Antibody Fv variants against Psb28

Target, the photosystem II reaction center Psb28 protein of Prochlorococcus marinus: MSSSKINPAIQFYEGVDETAIPEIRLTRSKDGKTGQAIFVFQKPDALSEATTGDITGMTLIDDEGALKTREVKARFLNGEPSAIEATYTWKTESDFERFMRFAERYAKKNGLGYSSK

Starting Fv, with heavy (HC) and light (LC) chains each numbered sequentially: VH: QVQLVQSGAEVKKPGASVKVSCKASGYDEISDEYHWVRQAPGQGLEWMGRILAFNGETKYAPRLQDRVTMTRDTSTSTVYMELSSLRSEDTAVYYCARSDMFDNRIEYWGQGTTVTVSS VL: DVVMTQSPLSLPVTLGQPASISCKSSQSLANVRGVYLLNWFQQRPGQSPRRLIYEASNRSSGVPDRFSGSGSGTDFTLKISRVEAEDVGVYYCMQNLEDPWTFGQGTRLEIK

The predicted pose of the binder on its target:
Amino acid sequence: MSSSKINPAIQFYEGVDETAIPEIRLTRSKDGKTGQAIFVFQKPDALSEATTGDITGMTLIDDEGALKTREVKARFLNGEPSAIEATYTWKTESDFERFMRFAERYAKKNGLGYSSK
Amino acid sequence: QVQLVQSGAEVKKPGASVKVSCKASGYDEISDEYHWVRQAPGQGLEWMGRILAFNGETKYAPRLQDRVTMTRDTSTSTVYMELSSLRSEDTAVYYCARSDMFDNRIEYWGQGTTVTVSS
Amino acid sequence: DVVMTQSPLSLPVTLGQPASISCKSSQSLANVRGVYLLNWFQQRPGQSPRRLIYEASNRSSGVPDRFSGSGSGTDFTLKISRVEAEDVGVYYCMQNLEDPWTFGQGTRLEIK
């Protein structure tokens, strides 16, 4: 349906929006020149699928395009994958501002965070 | 361990202004929000507003928006709340509190700053 | 503004007995995901507030499991299964769905 567009979104597989809502933390790197967003997804859709391929990255999608990271790892509980931790790193103020526009759009769409509207 | 350390008690006359500081010790995340909440003697809690750490954006309670100003100093990890045109009903303990901009969890509170407005 | 109404305002309880505090909001506290943005805070005598419960039912880290939150829509409850002496203080509900964030009037819990 044309009215059901999901944007912004997070994908672990191209074209497949992840429905699990992550915990998001923003930190500065130890050298103070860059920063990171750490995403933790508990029991994400991406881990519930039989797969012919591995999860090798995470894509953050909004109206301005895509941001990508390959810093993705699974967390295990009792030998079974239970969570995904993904890290997106920015290296410039411009990259940070671009990331923040995605983050605010995603948070607003999904009822996350700060000042609710 | 995160701590929020506020400036000391203040005594002010009606019509004056007060500026209370709140310094975050430990790691200061750029996704932090700082809230100010006050409590008049024997009364409940009143949310005054908040400021975002990374860009200084503010939102104020409508009752106070004409008199409150919140600012930040990123170099010292300190936020400030200034309340002008003080009245006796502004006598209260003023708390800063910290949450993350991506969740709904105020987890850390400062020790409180007593502001007394008397002639 | 969202009005938060607590009852009772004064709650004397015998040590070891359960306690229950009600909080009602003037509008639904559900966000777009259906999560209820309702918090419970404890303020012990002479101390800063401490969050006990967030999102209606989730305990904050370090909060004993004798504290539980429940409810939906506009009606919420904080329960203490067995009151201990350290539980003396004032309990506040707070909504953080709409600006300005608003608190209930508080419930003073006392050991009788």

All structures and effects on binding described here came from computational prediction, and none was measured in a laboratory.

Design 1. For the HC I30L + HC N104D variant, predicted binding improved over the starting Fv, the initial reference. HC L30 kept isoleucine's contacts with target L26, R28 and W90, exchanged F96 for T27, and paired its backbone with that of target L26. HC D104 settled against target G113 and hydrogen-bonded to the Y114 backbone. Either new hydrogen bond may have helped. This design became the reference.

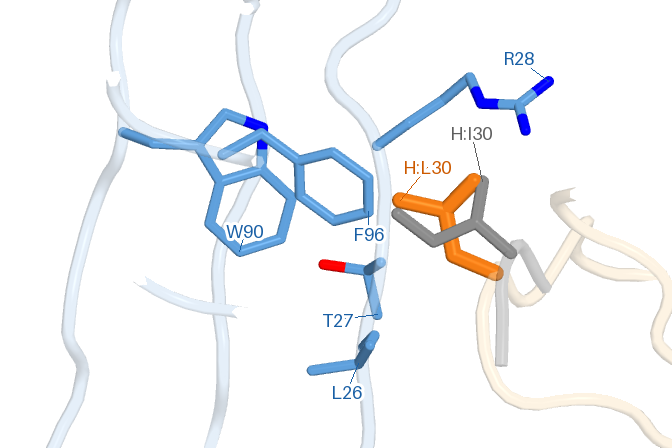
HC I30L beside target L26, T27, R28, W90 and F96, with the old side chain gray, the new one orange and target residues blue. The close-ups each come from a single predicted structure, whose polar contacts are dashed; the text counts only contacts that most of the models share.

Design 2. With the reference as the baseline, HC D28A left predicted affinity about level. The aspartate had only grazed target R28, and alanine made no lasting contact. Neighboring residues both gained and lost contacts, and the aspartate appeared dispensable. The mutation was not kept.

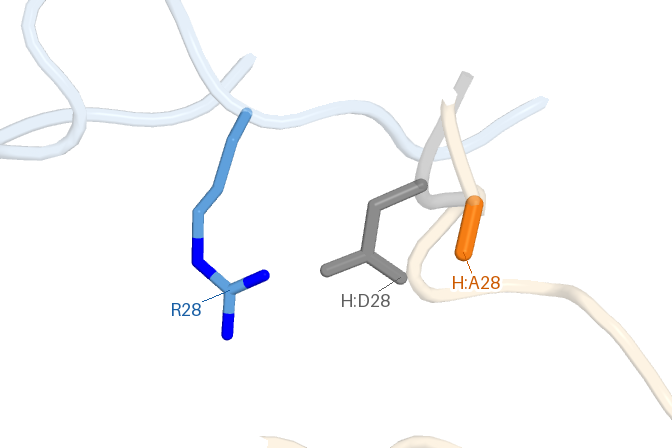
HC D28A with target R28.

Design 3. The computed effect of HC L30I + HC M101L + LC D99S on binding was negative. HC I30 reached target F96 but lost T27, W90 and the backbone pairing with L26. HC L101 kept the backbone bond to target Y114, while LC S99 lost a faint contact with target K117. Poorer pairing along the target strand was a plausible cause, though no mutation was isolated. The reference stood.

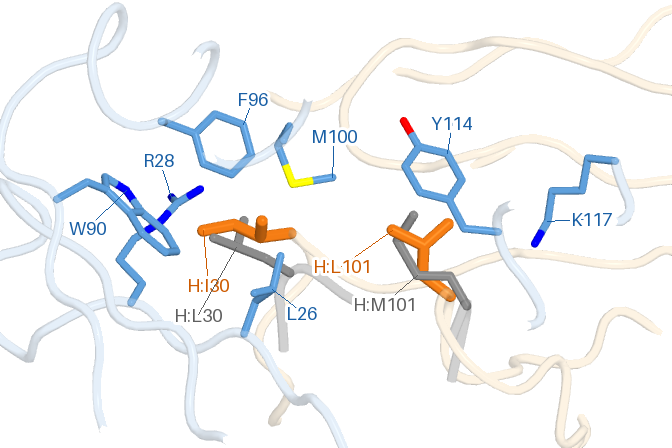
HC L30I and HC M101L with target L26, W90, F96, Y114 and K117.

Design 4. HC D103N made predicted binding stronger. A salt bridge to target R25 gave way to a hydrogen bond with target E23, and HC S31 now lay against target R25. A neutral amide, able to donate hydrogen bonds, may have suited a spot near glutamate better than an acid did. The mutation was carried forward.

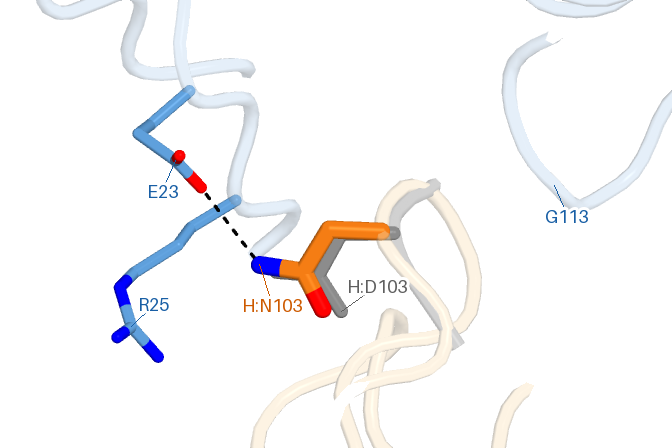
HC D103N near target E23, R25 and G113.

Design 5. Carrying LC D99Y, the binder was expected to attach slightly more firmly. Aspartate had scarcely reached target K117, whereas tyrosine rested against it, perhaps because a broad ring could meet the lysine's long aliphatic chain. This design became the reference.

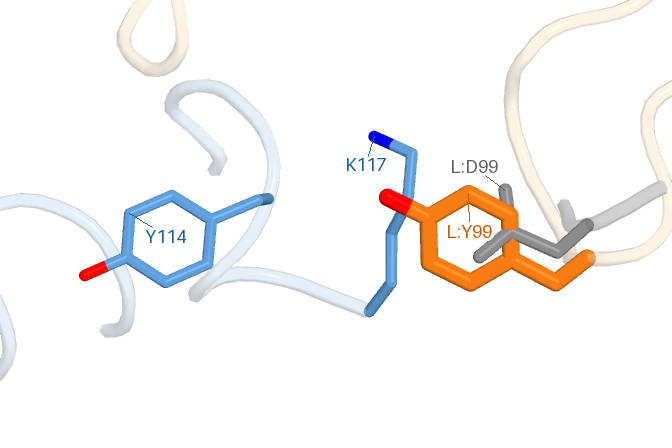
LC D99Y beside target Y114 and K117.

Design 6. For the LC L97Y variant, modelled binding persisted essentially unchanged. Leucine had brushed target K117, and tyrosine found no stable partner. New contacts from HC E33 and HC L52 to target S115 may have offset losses at target Y114. The reference was retained.

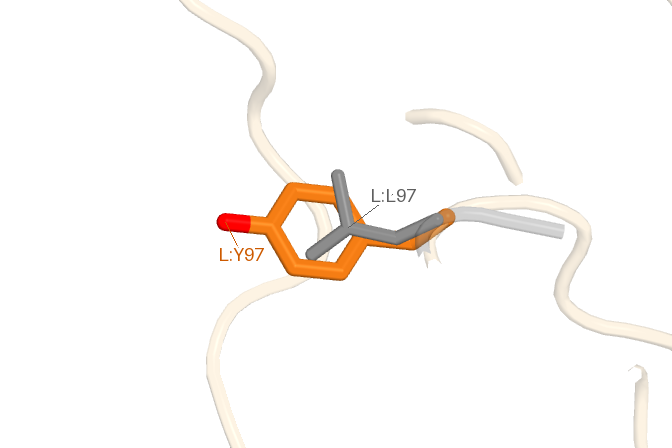
LC L97Y, with no target residue near enough to draw.

Design 7. Relative to the reference, HC E29Y + HC N103F + HC R105Y slightly lowered predicted affinity. HC Y29 extended its contact from target T27 to R25 and L26, and HC F103 lay against target P22 and E23. However, HC Y105 lost the arginine's salt bridge to target E23. The added aromatic packing may not have repaid that loss, and the mutations were dropped.

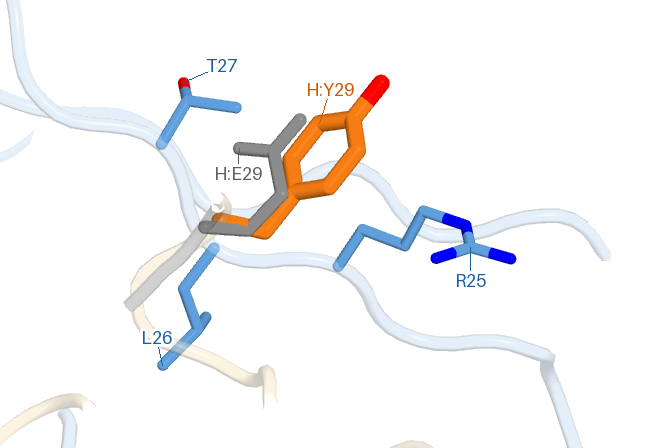
HC E29Y alongside target R25, L26 and T27.

Design 8. The predicted effect of HC L30I + HC S31D + HC E33T on binding was strongly negative. The pose shifted, leaving HC I30 with only a glancing contact at target R28. HC D31 formed a salt bridge with that arginine but lacked serine's hydrogen bond to the target L26 backbone. HC T33 touched nothing consistently, and HC F102 parted from target L26. Disrupted strand pairing probably outweighed the new salt bridge. The reference stood.

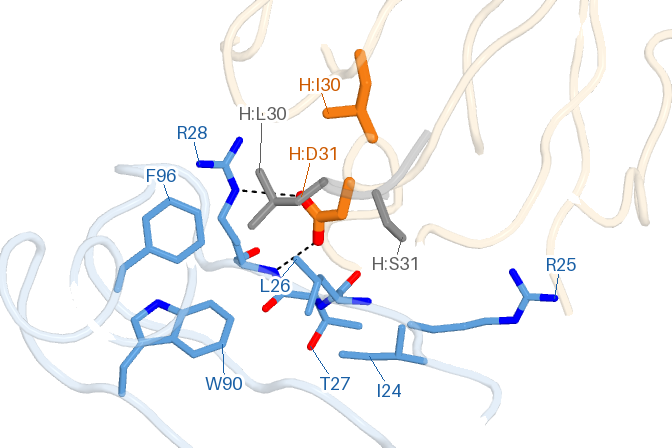
HC S31D and HC L30I with target I24 through R28, W90 and F96.

Design 9. HC L30D + LC V32H + LC W101D made computed binding far weaker. In the reference, HC L30 had lain against target L26 and W90, LC V32 against target N110, and LC W101 against target K117. The variant could not be placed reliably, so its contacts were unknown. Putting a charge on leucine's nonpolar site was one possible cause. Nothing was kept.

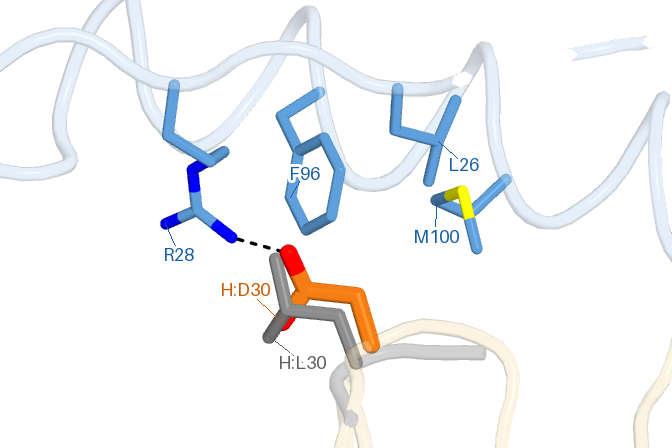
HC L30D with target L26, R28, F96 and M100, the old binder superimposed on the new pose.

Design 10. Carrying HC F102T, the binder was predicted to attach much less firmly. Phenylalanine had nestled among target I24, L26 and A103, between strand and helix, with its backbone bonded to target G113. With threonine, no trustworthy pose emerged. A small polar side chain presumably could not fill this hydrophobic site, and HC F102 was retained.

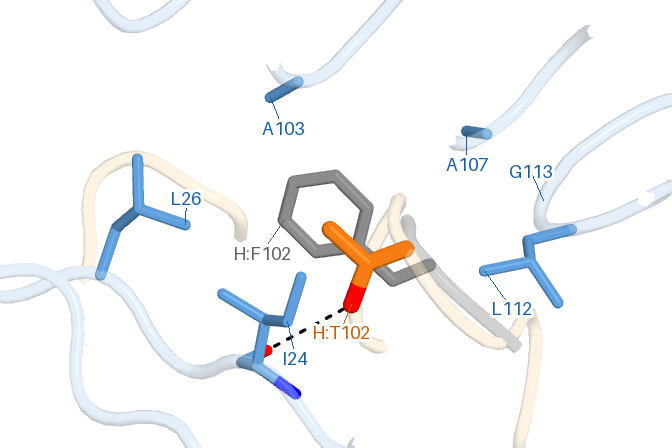
HC F102T among target I24, L26, A103 and G113.

Design 11. For the LC L97Y + LC Y99D variant, predicted binding deteriorated. Neither new residue held a target contact, and the packing of LC Y99 against target K117 disappeared. Since LC L97Y alone had been neutral, reversing design 5 was the likelier cause, although this loss exceeded that slight gain. The reference was unchanged.

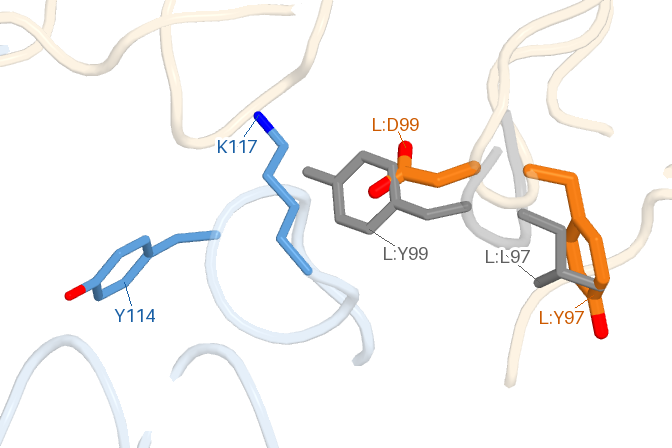
LC Y99D and LC L97Y with target Y114 and K117.

Design 12. Against the reference, HC D104Y slightly lowered modelled affinity. Tyrosine still met target G113 but could not reproduce aspartate's salt bridge to target K117, and LC Y99 also lost that lysine. These contacts seemed to contribute modestly. The aspartate stayed.

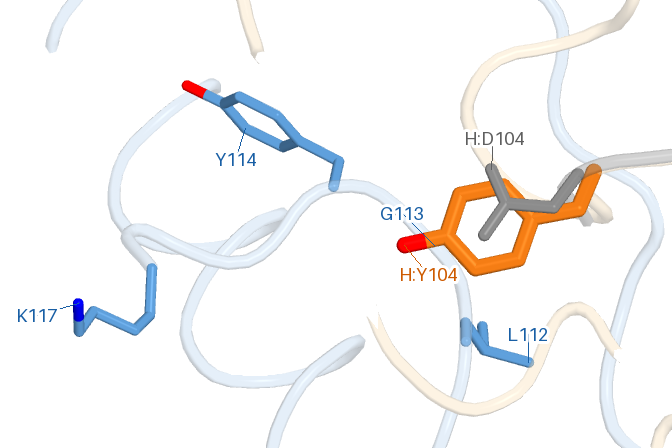
HC D104Y near target L112, G113, Y114 and K117.

Design 13. The computed effect of HC F102V + HC D104L on binding was severely negative. No dependable pose was obtained. Valine was probably too small to span target I24, L26 and A103 despite being hydrophobic, although leucine also removed the charge that had paired with target K117. Both mutations were discarded.

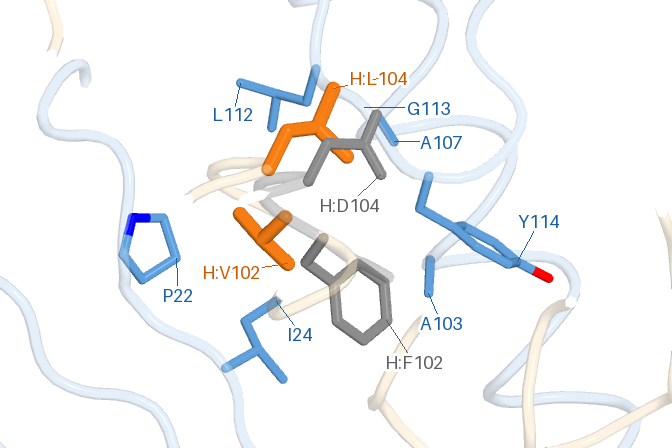
HC F102V and HC D104L with target I24, A103, G113 and Y114.

Design 14. HC L30Q + HC F102E + LC N96E made predicted binding much weaker. Two nonpolar side chains that had met target L26 became polar or charged, and LC N96, which had made a backbone hydrogen bond with target K117, was also replaced. The pose was too uncertain to interpret, but design 10 suggested that losing HC F102 could have sufficed. The reference stood.

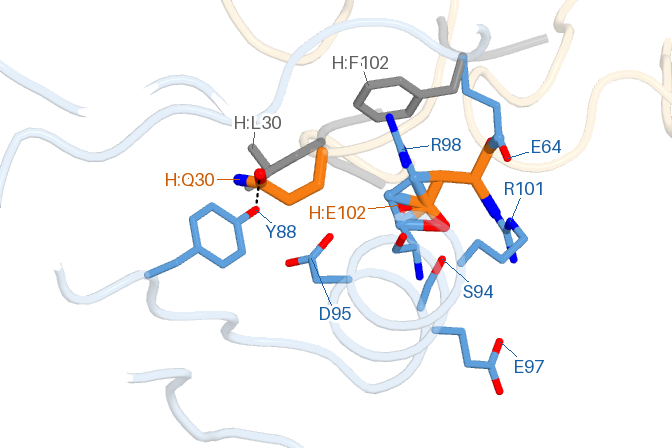
HC F102E and HC L30Q with target Y88, E97, R98 and R101, the old binder superimposed on the new pose.

Design 15. Carrying HC E33S + HC D100N + LC L97Y, the binder was expected to attach more firmly. HC N100 traded aspartate's salt bridge with target R25 for a hydrogen bond to the target I24 backbone. HC S33 and LC Y97 made no persistent contacts, while HC F54 and HC F102 both gained target Y114. The acid-to-amide change echoed design 4, but its share could not be separated. All three mutations entered the reference.

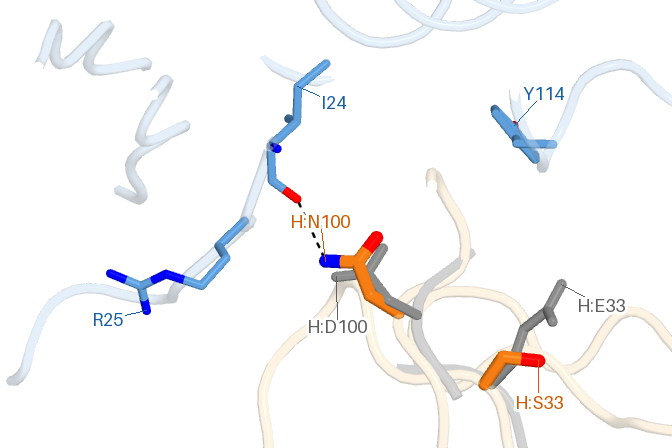
HC D100N and HC E33S with target I24, R25 and Y114.

Design 16. With the new reference as the baseline, HC E29D + LC Y99S kept predicted affinity about the same. HC D29 preserved the salt bridge to target R25 but lost glutamate's packing against R25 and T27. LC Y99 had already disengaged from target K117, which may explain why serine was tolerated. Neither mutation was adopted.

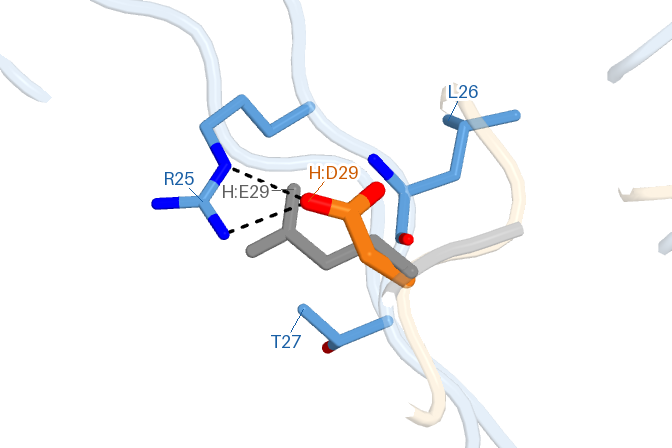
HC E29D beside target R25, L26 and T27.

Design 17. Compared with the reference, HC E29D + HC L30I + HC F54H lowered predicted affinity. HC D29 again kept its salt bridge. HC I30 retained the backbone pairing this time, but exchanged target T27 and W90 for R28 and F96. HC H54 still met target F96 but lost M100 and Y114. Poorer hydrophobic packing at either of these two positions could have been responsible. The reference stood.

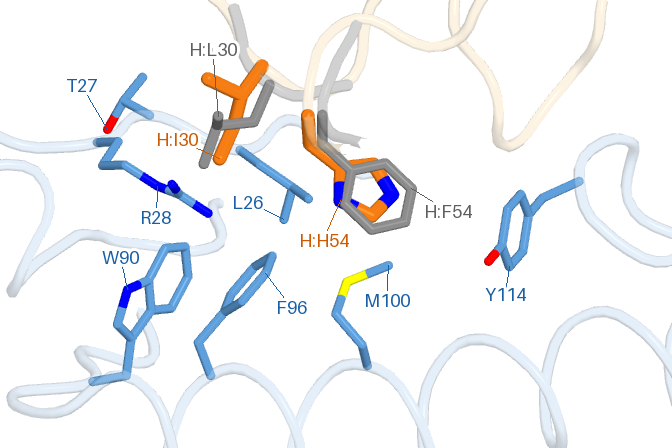
HC L30I and HC F54H with target L26, W90, F96, M100 and Y114.

Design 15 was the best overall, with predicted binding far better than that of the starting Fv. It carried HC I30L + E33S + D100N + D103N + N104D and LC L97Y + D99Y.

Final sequence: VH: QVQLVQSGAEVKKPGASVKVSCKASGYDELSDSYHWVRQAPGQGLEWMGRILAFNGETKYAPRLQDRVTMTRDTSTSTVYMELSSLRSEDTAVYYCARSNMFNDRIEYWGQGTTVTVSS VL: DVVMTQSPLSLPVTLGQPASISCKSSQSLANVRGVYLLNWFQQRPGQSPRRLIYEASNRSSGVPDRFSGSGSGTDFTLKISRVEAEDVGVYYCMQNYEYPWTFGQGTRLEIK

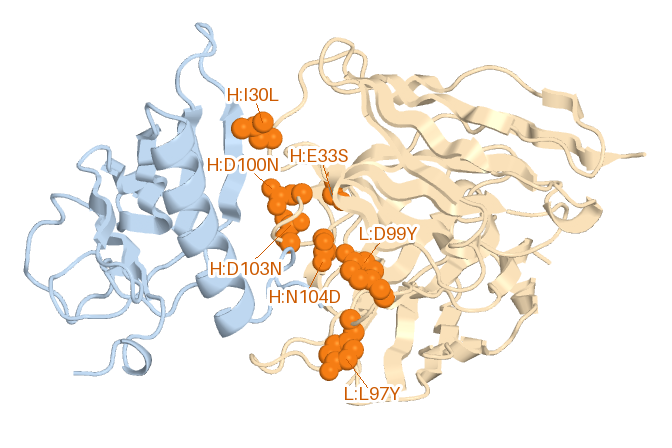
The final complex, with the target pale blue, the binder pale orange and side chains that differ from the start as orange spheres.

The predictions favored a binder that combined hydrophobic packing with hydrogen bonds to the target's backbone. The clearest need was a large nonpolar ring at HC 102, where phenylalanine met target I24, L26, A103 and Y114. Leucine was preferred at HC 30, against target L26 and W90, and phenylalanine at HC 54, against target F96, M100 and Y114, though neither position was varied alone. HC L30, S31 and N100 hydrogen-bonded to the target strand at I24 and L26, while HC M101, HC F102 and LC N31 held the backbone of the target's G111–Y114 loop. LC V32 and R33 covered target N110.

Around this core, the predictions favored a neutral amide at HC 103 and possibly HC 100, and mildly preferred aspartate to tyrosine at HC 104. An acid at HC 29 paired with target R25, but additional salt bridges did not guarantee better predicted binding. The changes to avoid were small or polar residues at HC 102 and, less certainly, isoleucine, polar or charged residues at HC 30 and aromatics that displaced existing salt bridges.